# Designing a minibinder for a DUF4384 protein

The target is a DUF4384 domain-containing protein from Acidobacteriota.

Target sequence: MLVSGPLPAQHGATTAQANLDQLVQQAHTIVHGYVVSAVMEPHPQFSNLQTVVVTIKVERALKGSAGTTLVFRQFVWDARDVPTLAGYRKSEELLLFLGPVSEYGLTSPVGLEQGRFRILRDAKGNRTAINGRANLGLFDQLPSAIAARGLAPSPEAAALLTQPRGPLPLTALEDLIQTLAGGQK

Starting binder: SNKERLASLEQLLKDIIKELKEMGSEDSEEQARQLEQIKRLVKEAVDDPNMTEAERKSYFKIFRELLEELFNNDPDFPEEFKEAILKEVQ

In silico complex, binder last:
């Protein structure tokens, strides 16, 4: 059964979490979209390396260039994640912060579970986003960083900084991300 | 040789995995598990009798990339072990 597999490994970075600005800055590409497919494949050059190839139907590109489809290849670190396709499921709606594609064609979410947000609907049907750390630390020092950079988030984005933690309204979060990405070239 | 470089990396990873397991925390056990995955792949590249030195050189480069990514994603990885591995893969 799918639910009987081992839990994802604990990461030693729980106390050194990245805030949203750090995630935005470290990402090469930020996309909101749907998983079309996730397929385990050996790496084309290193046949004993297990990778998952993920195809995303792009709804919105928040940083970097993306067509209507984005395909990326991620190395699968833990053999327990092979049967679960590293957690990617067809039709899942995601907001992904992807690092640069390496010389060998590999990328992954920045901070792994931190740069991968599931998009879910609340009881009213509104879309919310939550990353693999339940958004813990996402806004640490963020008001200071916004002020120091002279950024002017929309009222909806600014309101996020004072809301209770947990799942975040998607539209406001994406507005905040665009503000953070738009302040640099 | 590149075989010798890979064998040296395999032994270093084996030693560090042992140290991480002896620490006994959930974090160090997971770190050890991640290194086990790479160590197994390194061993396969060392032991393959048909692999050329050029192919082993390419494997050395991808193992360097994977280890650098592991450390980039886990800033709490014990610094002494990280530094030893990074020196070995240069």
């Amino acid at each position: 059964m799918l639910v009987s597999g081992p839990l994802p490994a604990q990461h030693g970075a729980t106390t050194a979490q990245a805030n949203l600005d750090q995630l935005v800055q470290q990402a090469h590409t930020i996309v909101h979209g749907y998983v079309v497919s996730a397929v385990m494949e050996p790496h084309p050059q290193f046949s004993n390396l297990q990778t998952v190839v993920v195809t995303i139907k792009v709804e919105r590109a928040l940083k970097g260039s993306a067509g209507t489809t984005l395909v990326f290849r991620q190395f699968v670190w833990d053999a327990r994640d092979v049967p679960t396709l590293a957690g990617y499921r067809k039709s899942e709606e995601l907001l992904l912060f992807l690092g640069p594609v390496s010389e060998y064609g590999l990328t992954s979410p920045v901070g792994l579970e931190q740069g991968r947000f599931r998009i879910l609907r609340d009881a009213k049907g509104n879309r919310t986003a939550i990353n693999g750390r339940a958004n813990l630390g996402l806004f640490d020092q963020l008001p200071s960083a916004i002020a120091a950079r002279g950024l002017a988030p929309s009222p909806e984005a600014a309101a996020l900084l004072t809301q209770p933690r947990g799942p975040l309204p998607l539209t406001a979060l994406e507005d905040l991300i665009q503000t953070l990405a738009g302040g640099q070239k | 040789s590149n075989k010798e470089r890979l064998a040296s990396l395999e032994q270093l990873l084996k030693d560090i995995i042992k140290e991480l397991k002896e620490m006994g925390s959930e974090d160090s056990e997971e770190q050890a598990r991640q290194l086990e995955q790479i160590k197994r792949l390194v061993k396969e590249a060392v032991d393959d009798p048909n692999m050329t030195e050029a192919e082993r050189k390419s494997y050395f480069k991808i193992f360097r990339e994977l280890l650098e990514e592991l450390f980039n994603n886990d800033p709490d990885f014990p610094e002494e072990f990280k530094e030893a591995i990074l020196k070995e893969v240069q």

Every structure and outcome here is a computed prediction, not a laboratory measurement.

## E26->G

Problem: The starting binder is our first template. Its E26, in helix 2, makes no lasting target contact. Would E26->G loosen its grip?

Solution: Yes, the predicted grip loosens. G26 makes no lasting contact either; glycine may destabilize the helix, or the lost charge may matter.

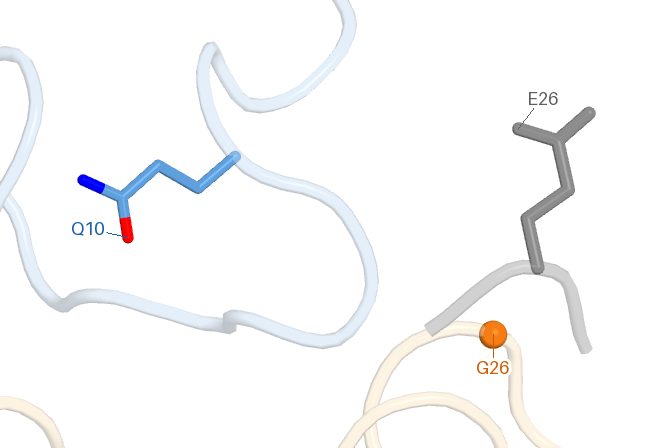
E26->G near target Q10, with the old side chain gray, the new one orange and target residues blue. Only one of the repeated predictions is pictured each time, with dashes for its possible hydrogen bonds; a bond that most other predictions lack is treated as absent in the text.

## Y59->Q

Problem: Binder Y59, in helix 3, rests against target F46 and N48, hydrogen-bonding to the latter. Identify the impact of Y59->Q.

Solution: Predicted binding strength decreases. Q59 keeps the hydrogen bond but loses the packing, suggesting that the ring's fit matters.

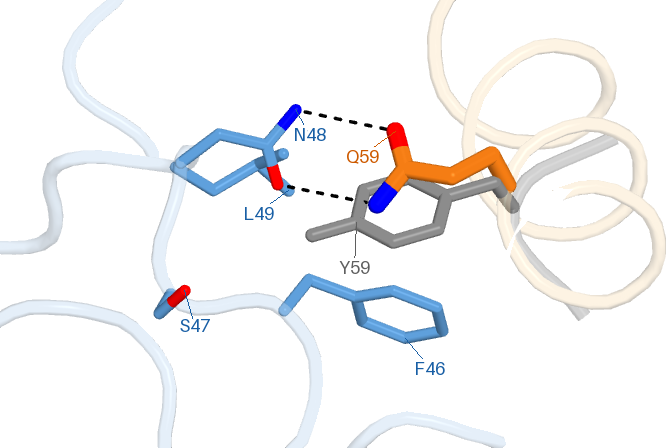
Y59->Q beside target F46, S47, N48 and L49.

## D74->N

Problem: Binder loop residue D74 grazes target G12 and A13. Does D74->N retain, exceed or fall short of the template's binding?

Solution: It roughly retains the modelled binding and is not adopted. N74 only brushes target T15, so the position seems peripheral.

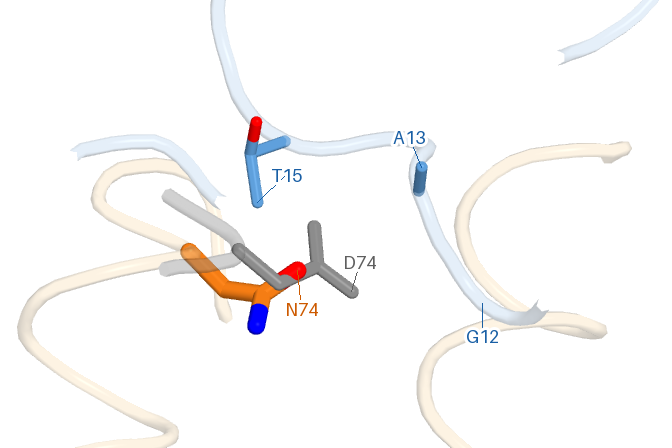
D74->N near target G12, A13 and T15.

## I62->L

Problem: Binder I62, in helix 3, nestles among target F46, L49 and Y104. Should we expect I62->L to change binding?

Solution: Yes, the prediction worsens. L62 touches the same residues, so the contacts offer no clear explanation; isoleucine's branching may fit better.

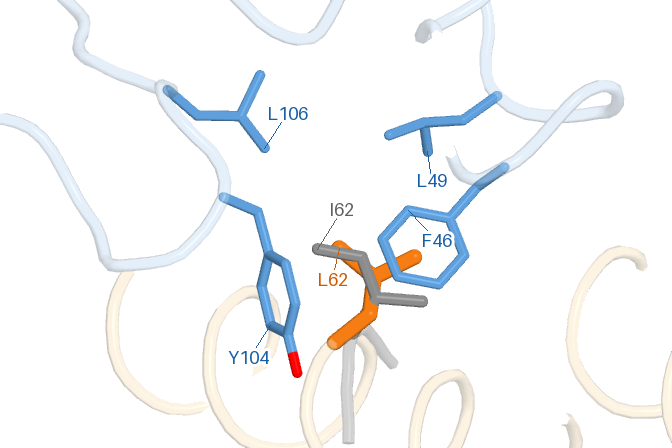
I62->L among target F46, L49, Y104 and L106.

## D27->H/E30->Y

Problem: In binder helix 2, D27 skims target H11 and G12, while E30 touches target Q10, salt-bridges to R80 and lies near like-charged D78. Does D27->H/E30->Y reduce the hold?

Solution: No, the computed hold is about the same, and the template stays. H27 has no stable contact, and Y30 leans on target H11. Lost attraction and relieved repulsion may cancel.

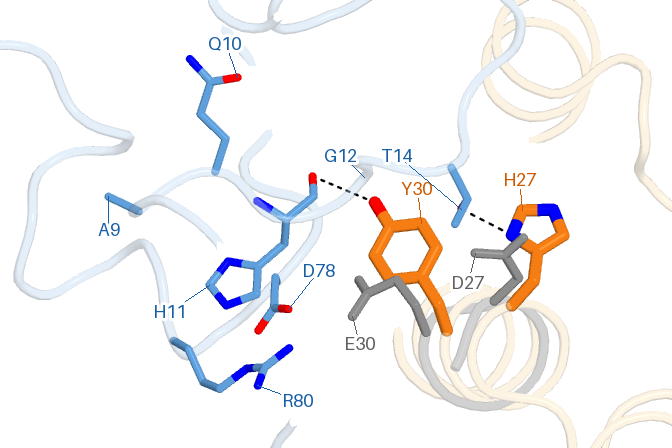
D27->H/E30->Y with target Q10, H11, G12, D78 and R80.

## E26->R

Problem: Binder E26 has no consistent target partner. Would reversing its charge with E26->R cost grip?

Solution: Yes, the grip is predicted to loosen. R26 also lacks a partner, so contacts cannot explain this. Since glycine fares worse too, the negative charge may help.

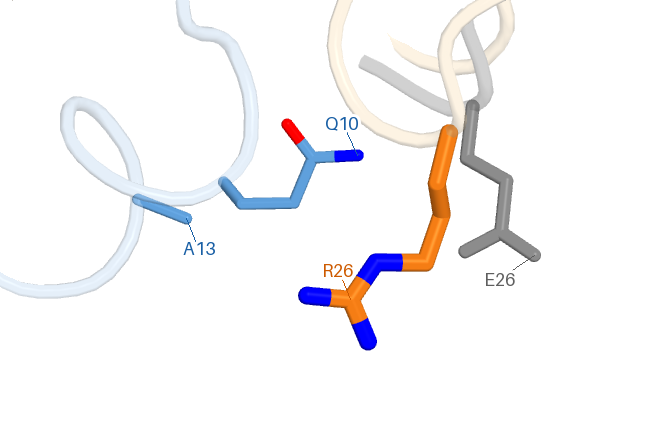
E26->R near target Q10 and A13.

## I38->Q

Problem: Binder I38, in helix 2, sits against target F75 and W77. Identify the effect of I38->Q.

Solution: Expected binding strength decreases. The binder shifts, and Q38 touches only target W77. A polar amide probably suits this aromatic patch less well.

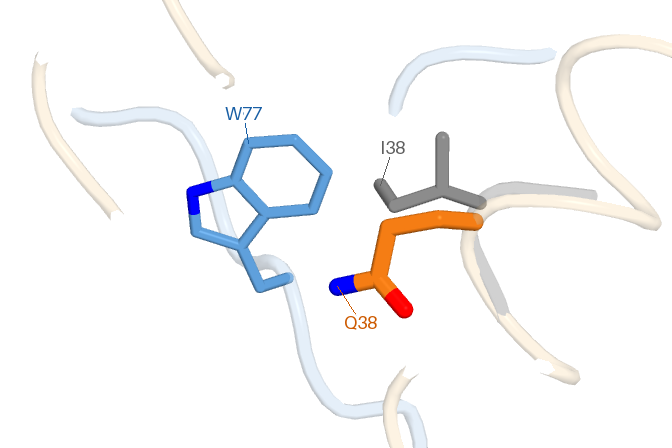
I38->Q beside target W77, with the old binder laid onto the new pose.

## E44->M

Problem: Binder E44, in helix 2, hydrogen-bonds to target N48. Determine how E44->M compares with the template.

Solution: Predicted binding falls far short. The binder cannot be placed reliably, leaving new contacts unknown. Methionine's poor hydrogen bonding may contribute.

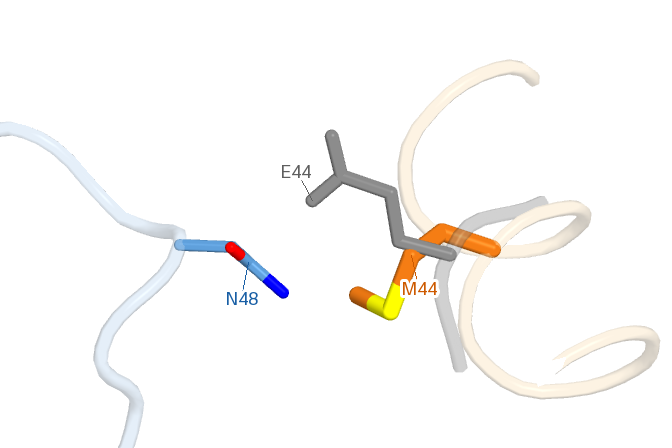
E44->M beside target N48.

## S58->V/E69->N

Problem: In binder helix 3, S58 touches target F46, and E69 hydrogen-bonds to target S108. Should S58->V/E69->N leave binding intact?

Solution: No, modelled binding becomes far worse, with no trustworthy placement. Valine might crowd target F46, or asparagine might be too short, but neither swap can be singled out.

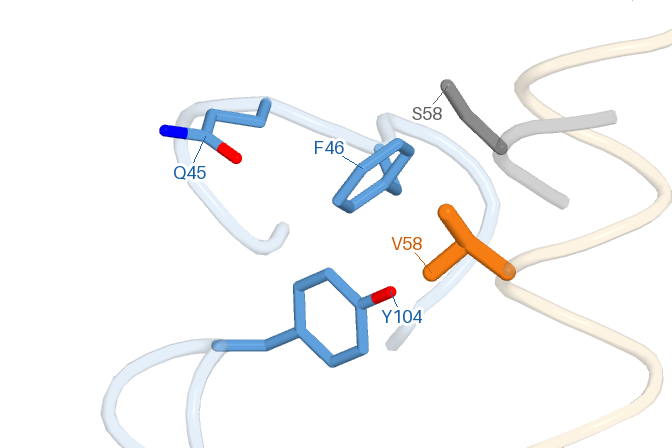
S58->V near target Q45, F46 and Y104.

## I38->W/Y59->W

Problem: Binder I38 contacts target F75 and W77, while binder Y59 contacts target F46 and N48. Does I38->W/Y59->W weaken the hold?

Solution: Yes, the predicted hold weakens. The binder moves: W38 only grazes target W77, and W59 meets target F46 and L49 without bonding to N48. Either ring may be too bulky.

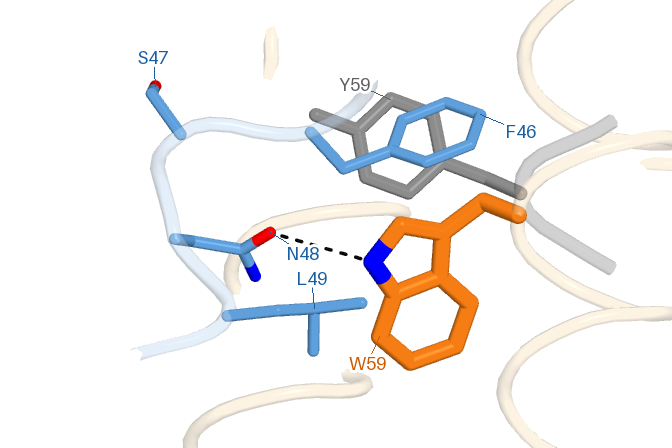
Y59->W beside target F46, S47, N48 and L49.

## L41->S

Problem: Binder L41, in helix 2, lies against target N48, L49 and F75. Would L41->S lose grip?

Solution: No, the computed grip stays about the same, and the template keeps leucine. S41 hydrogen-bonds with target N48, and binder Q37 with the backbone of target V76, perhaps offsetting the lost packing.

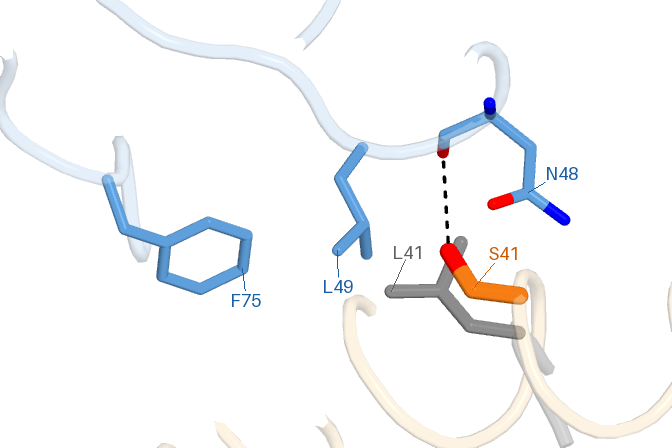
L41->S with target N48, L49 and F75.

## Q37->N

Problem: Binder Q37, in helix 2, rests on target W77 and D78. Identify the impact of Q37->N.

Solution: Predicted binding strength increases, and this design becomes the template. N37 touches target W77 and hydrogen-bonds to its backbone. The shorter side chain probably positions the amide better.

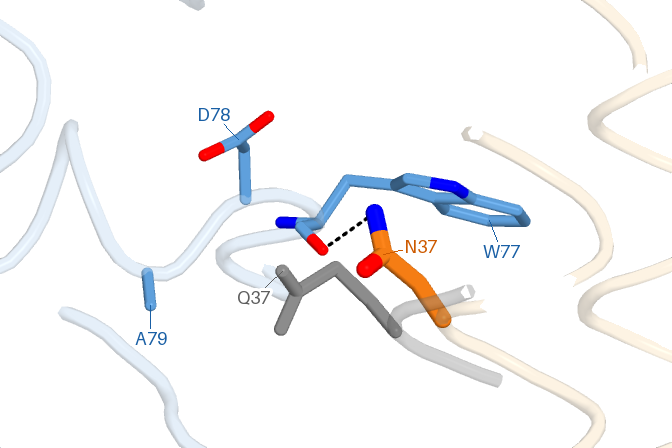
Q37->N beside target W77, D78 and A79.

## L66->P

Problem: Binder L66, in helix 3, presses against target F75 and W77. Does L66->P match, exceed or fall short of the template?

Solution: Its expected binding falls far short. P66 keeps both partners, but the binder shifts, and target W77 loses its backbone bond to binder N37 and its contact with binder L70. Proline likely distorts the helix.

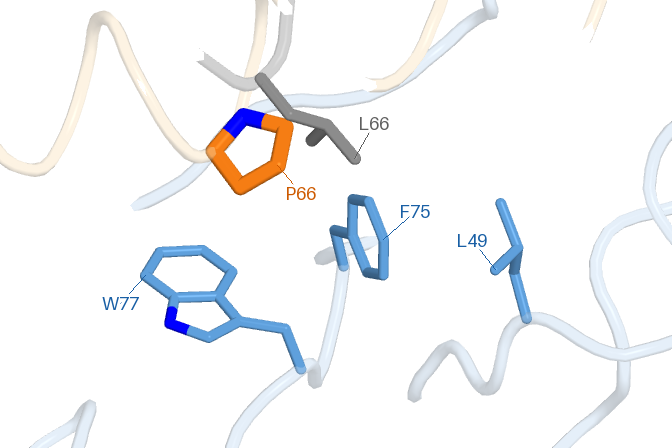
L66->P near target L49, F75 and W77.

## E65->Y

Problem: Binder E65, in helix 3, touches and hydrogen-bonds to target S102. Should we expect E65->Y to change binding?

Solution: Yes, the prediction improves, and the swap joins the template. Y65 lies against target S102 and Y104. Aromatic packing apparently outweighs the lost hydrogen bonds, including that from binder E69 to target S108.

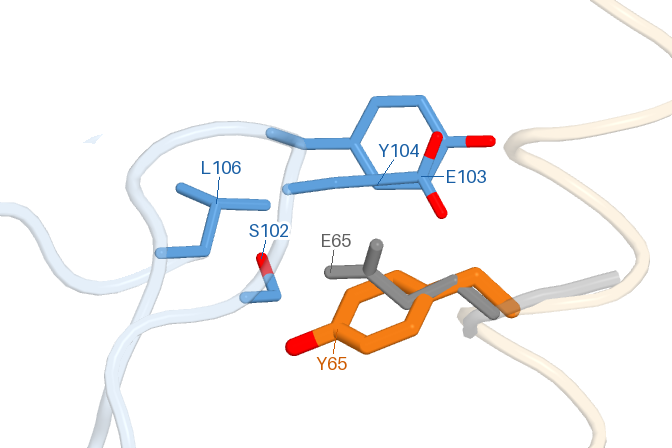
E65->Y with target S102, E103, Y104 and L106.

## Q34->R/D76->T

Problem: Binder Q34, in helix 2, brushes target G12 and T14; binder loop residue D76 has no lasting contact in this template. Does Q34->R/D76->T reduce the hold?

Solution: No, the predicted hold becomes far firmer, and both swaps are kept. The binder repositions, with R34 lying against target W77 and L112 and salt-bridging to E113. T76 touches target Q17, and binder D27 pairs with target R133. Complementary charges plausibly help, though neither swap is tested alone.

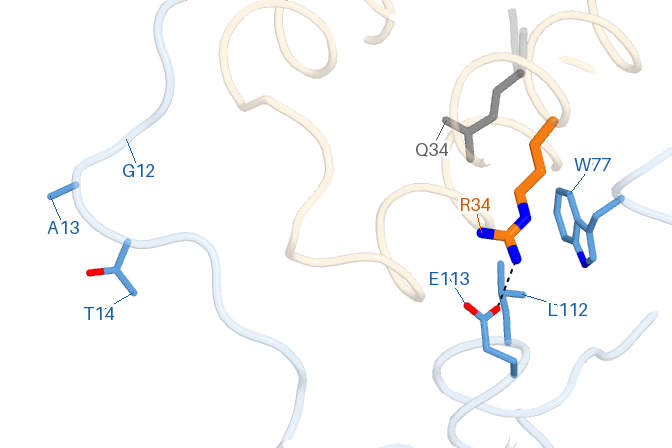
Q34->R with target G12, T14, W77, L112 and E113.

## M23->N/I62->Y

Problem: Binder M23, in helix 1, has no regular target contact, while I62 meets target F46, L49 and Y104. Would M23->N/I62->Y loosen the grip?

Solution: Yes, the modelled grip loosens. N23 remains without a partner, while Y62 keeps those contacts and adds target L106. Tyrosine may fit awkwardly, or asparagine may destabilize helix 1; the effects cannot be separated.

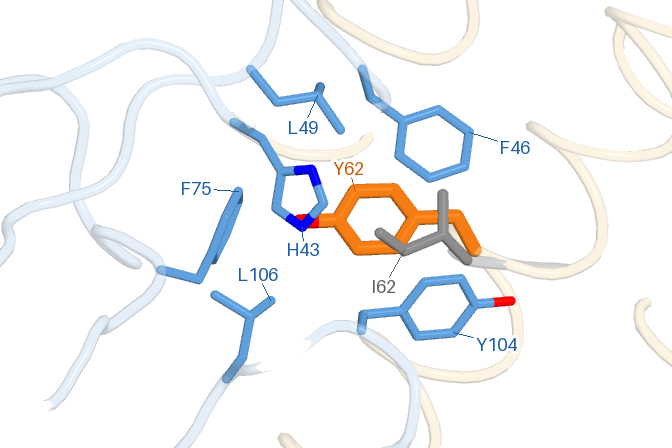
I62->Y among target F46, L49, Y104 and L106.

## What this target wants

The best design carries Q34->R/Q37->N/E65->Y/D76->T. Its interface is confidently modelled, and its predicted binding is far better than the starting binder's.

Final sequence: SNKERLASLEQLLKDIIKELKEMGSEDSEEQARRLENIKRLVKEAVDDPNMTEAERKSYFKIFRYLLEELFNNDPTFPEEFKEAILKEVQ

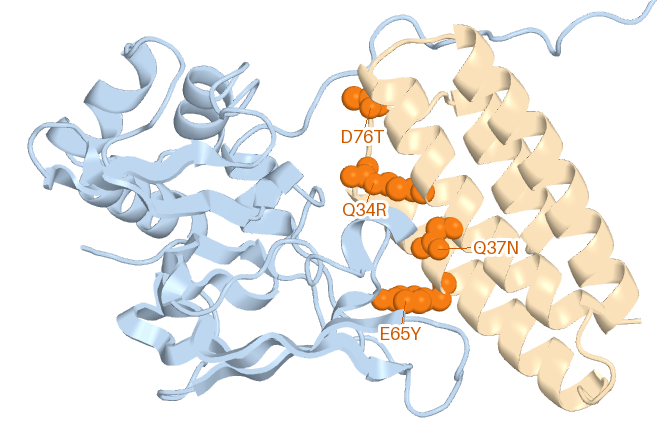
The final complex, with the target pale blue, the binder pale orange and side chains that differ from the start as orange spheres.

The predictions favor hydrophobic packing from binder helix 3: Y59 on target F46, I62 among target F46, L49 and Y104, aromatic Y65 beside target Y104, and L66 and L70 against target W77.

On helix 2, they favor well-placed polar groups: a short amide at 37 for the backbone of target W77, and glutamate at 44 for target N48. Arginine at 34, favored together with threonine at 76, complements target E113, while binder D27 meets target R133.

Binder positions 41 and 74 tolerate serine and asparagine, respectively, in the starting design. The predictions discourage proline at 66, methionine at 44, glutamine at 38 or 59, leucine at 62, and glycine or arginine at 26. They also disfavor the pairs S58->V/E69->N, I38->W/Y59->W and M23->N/I62->Y.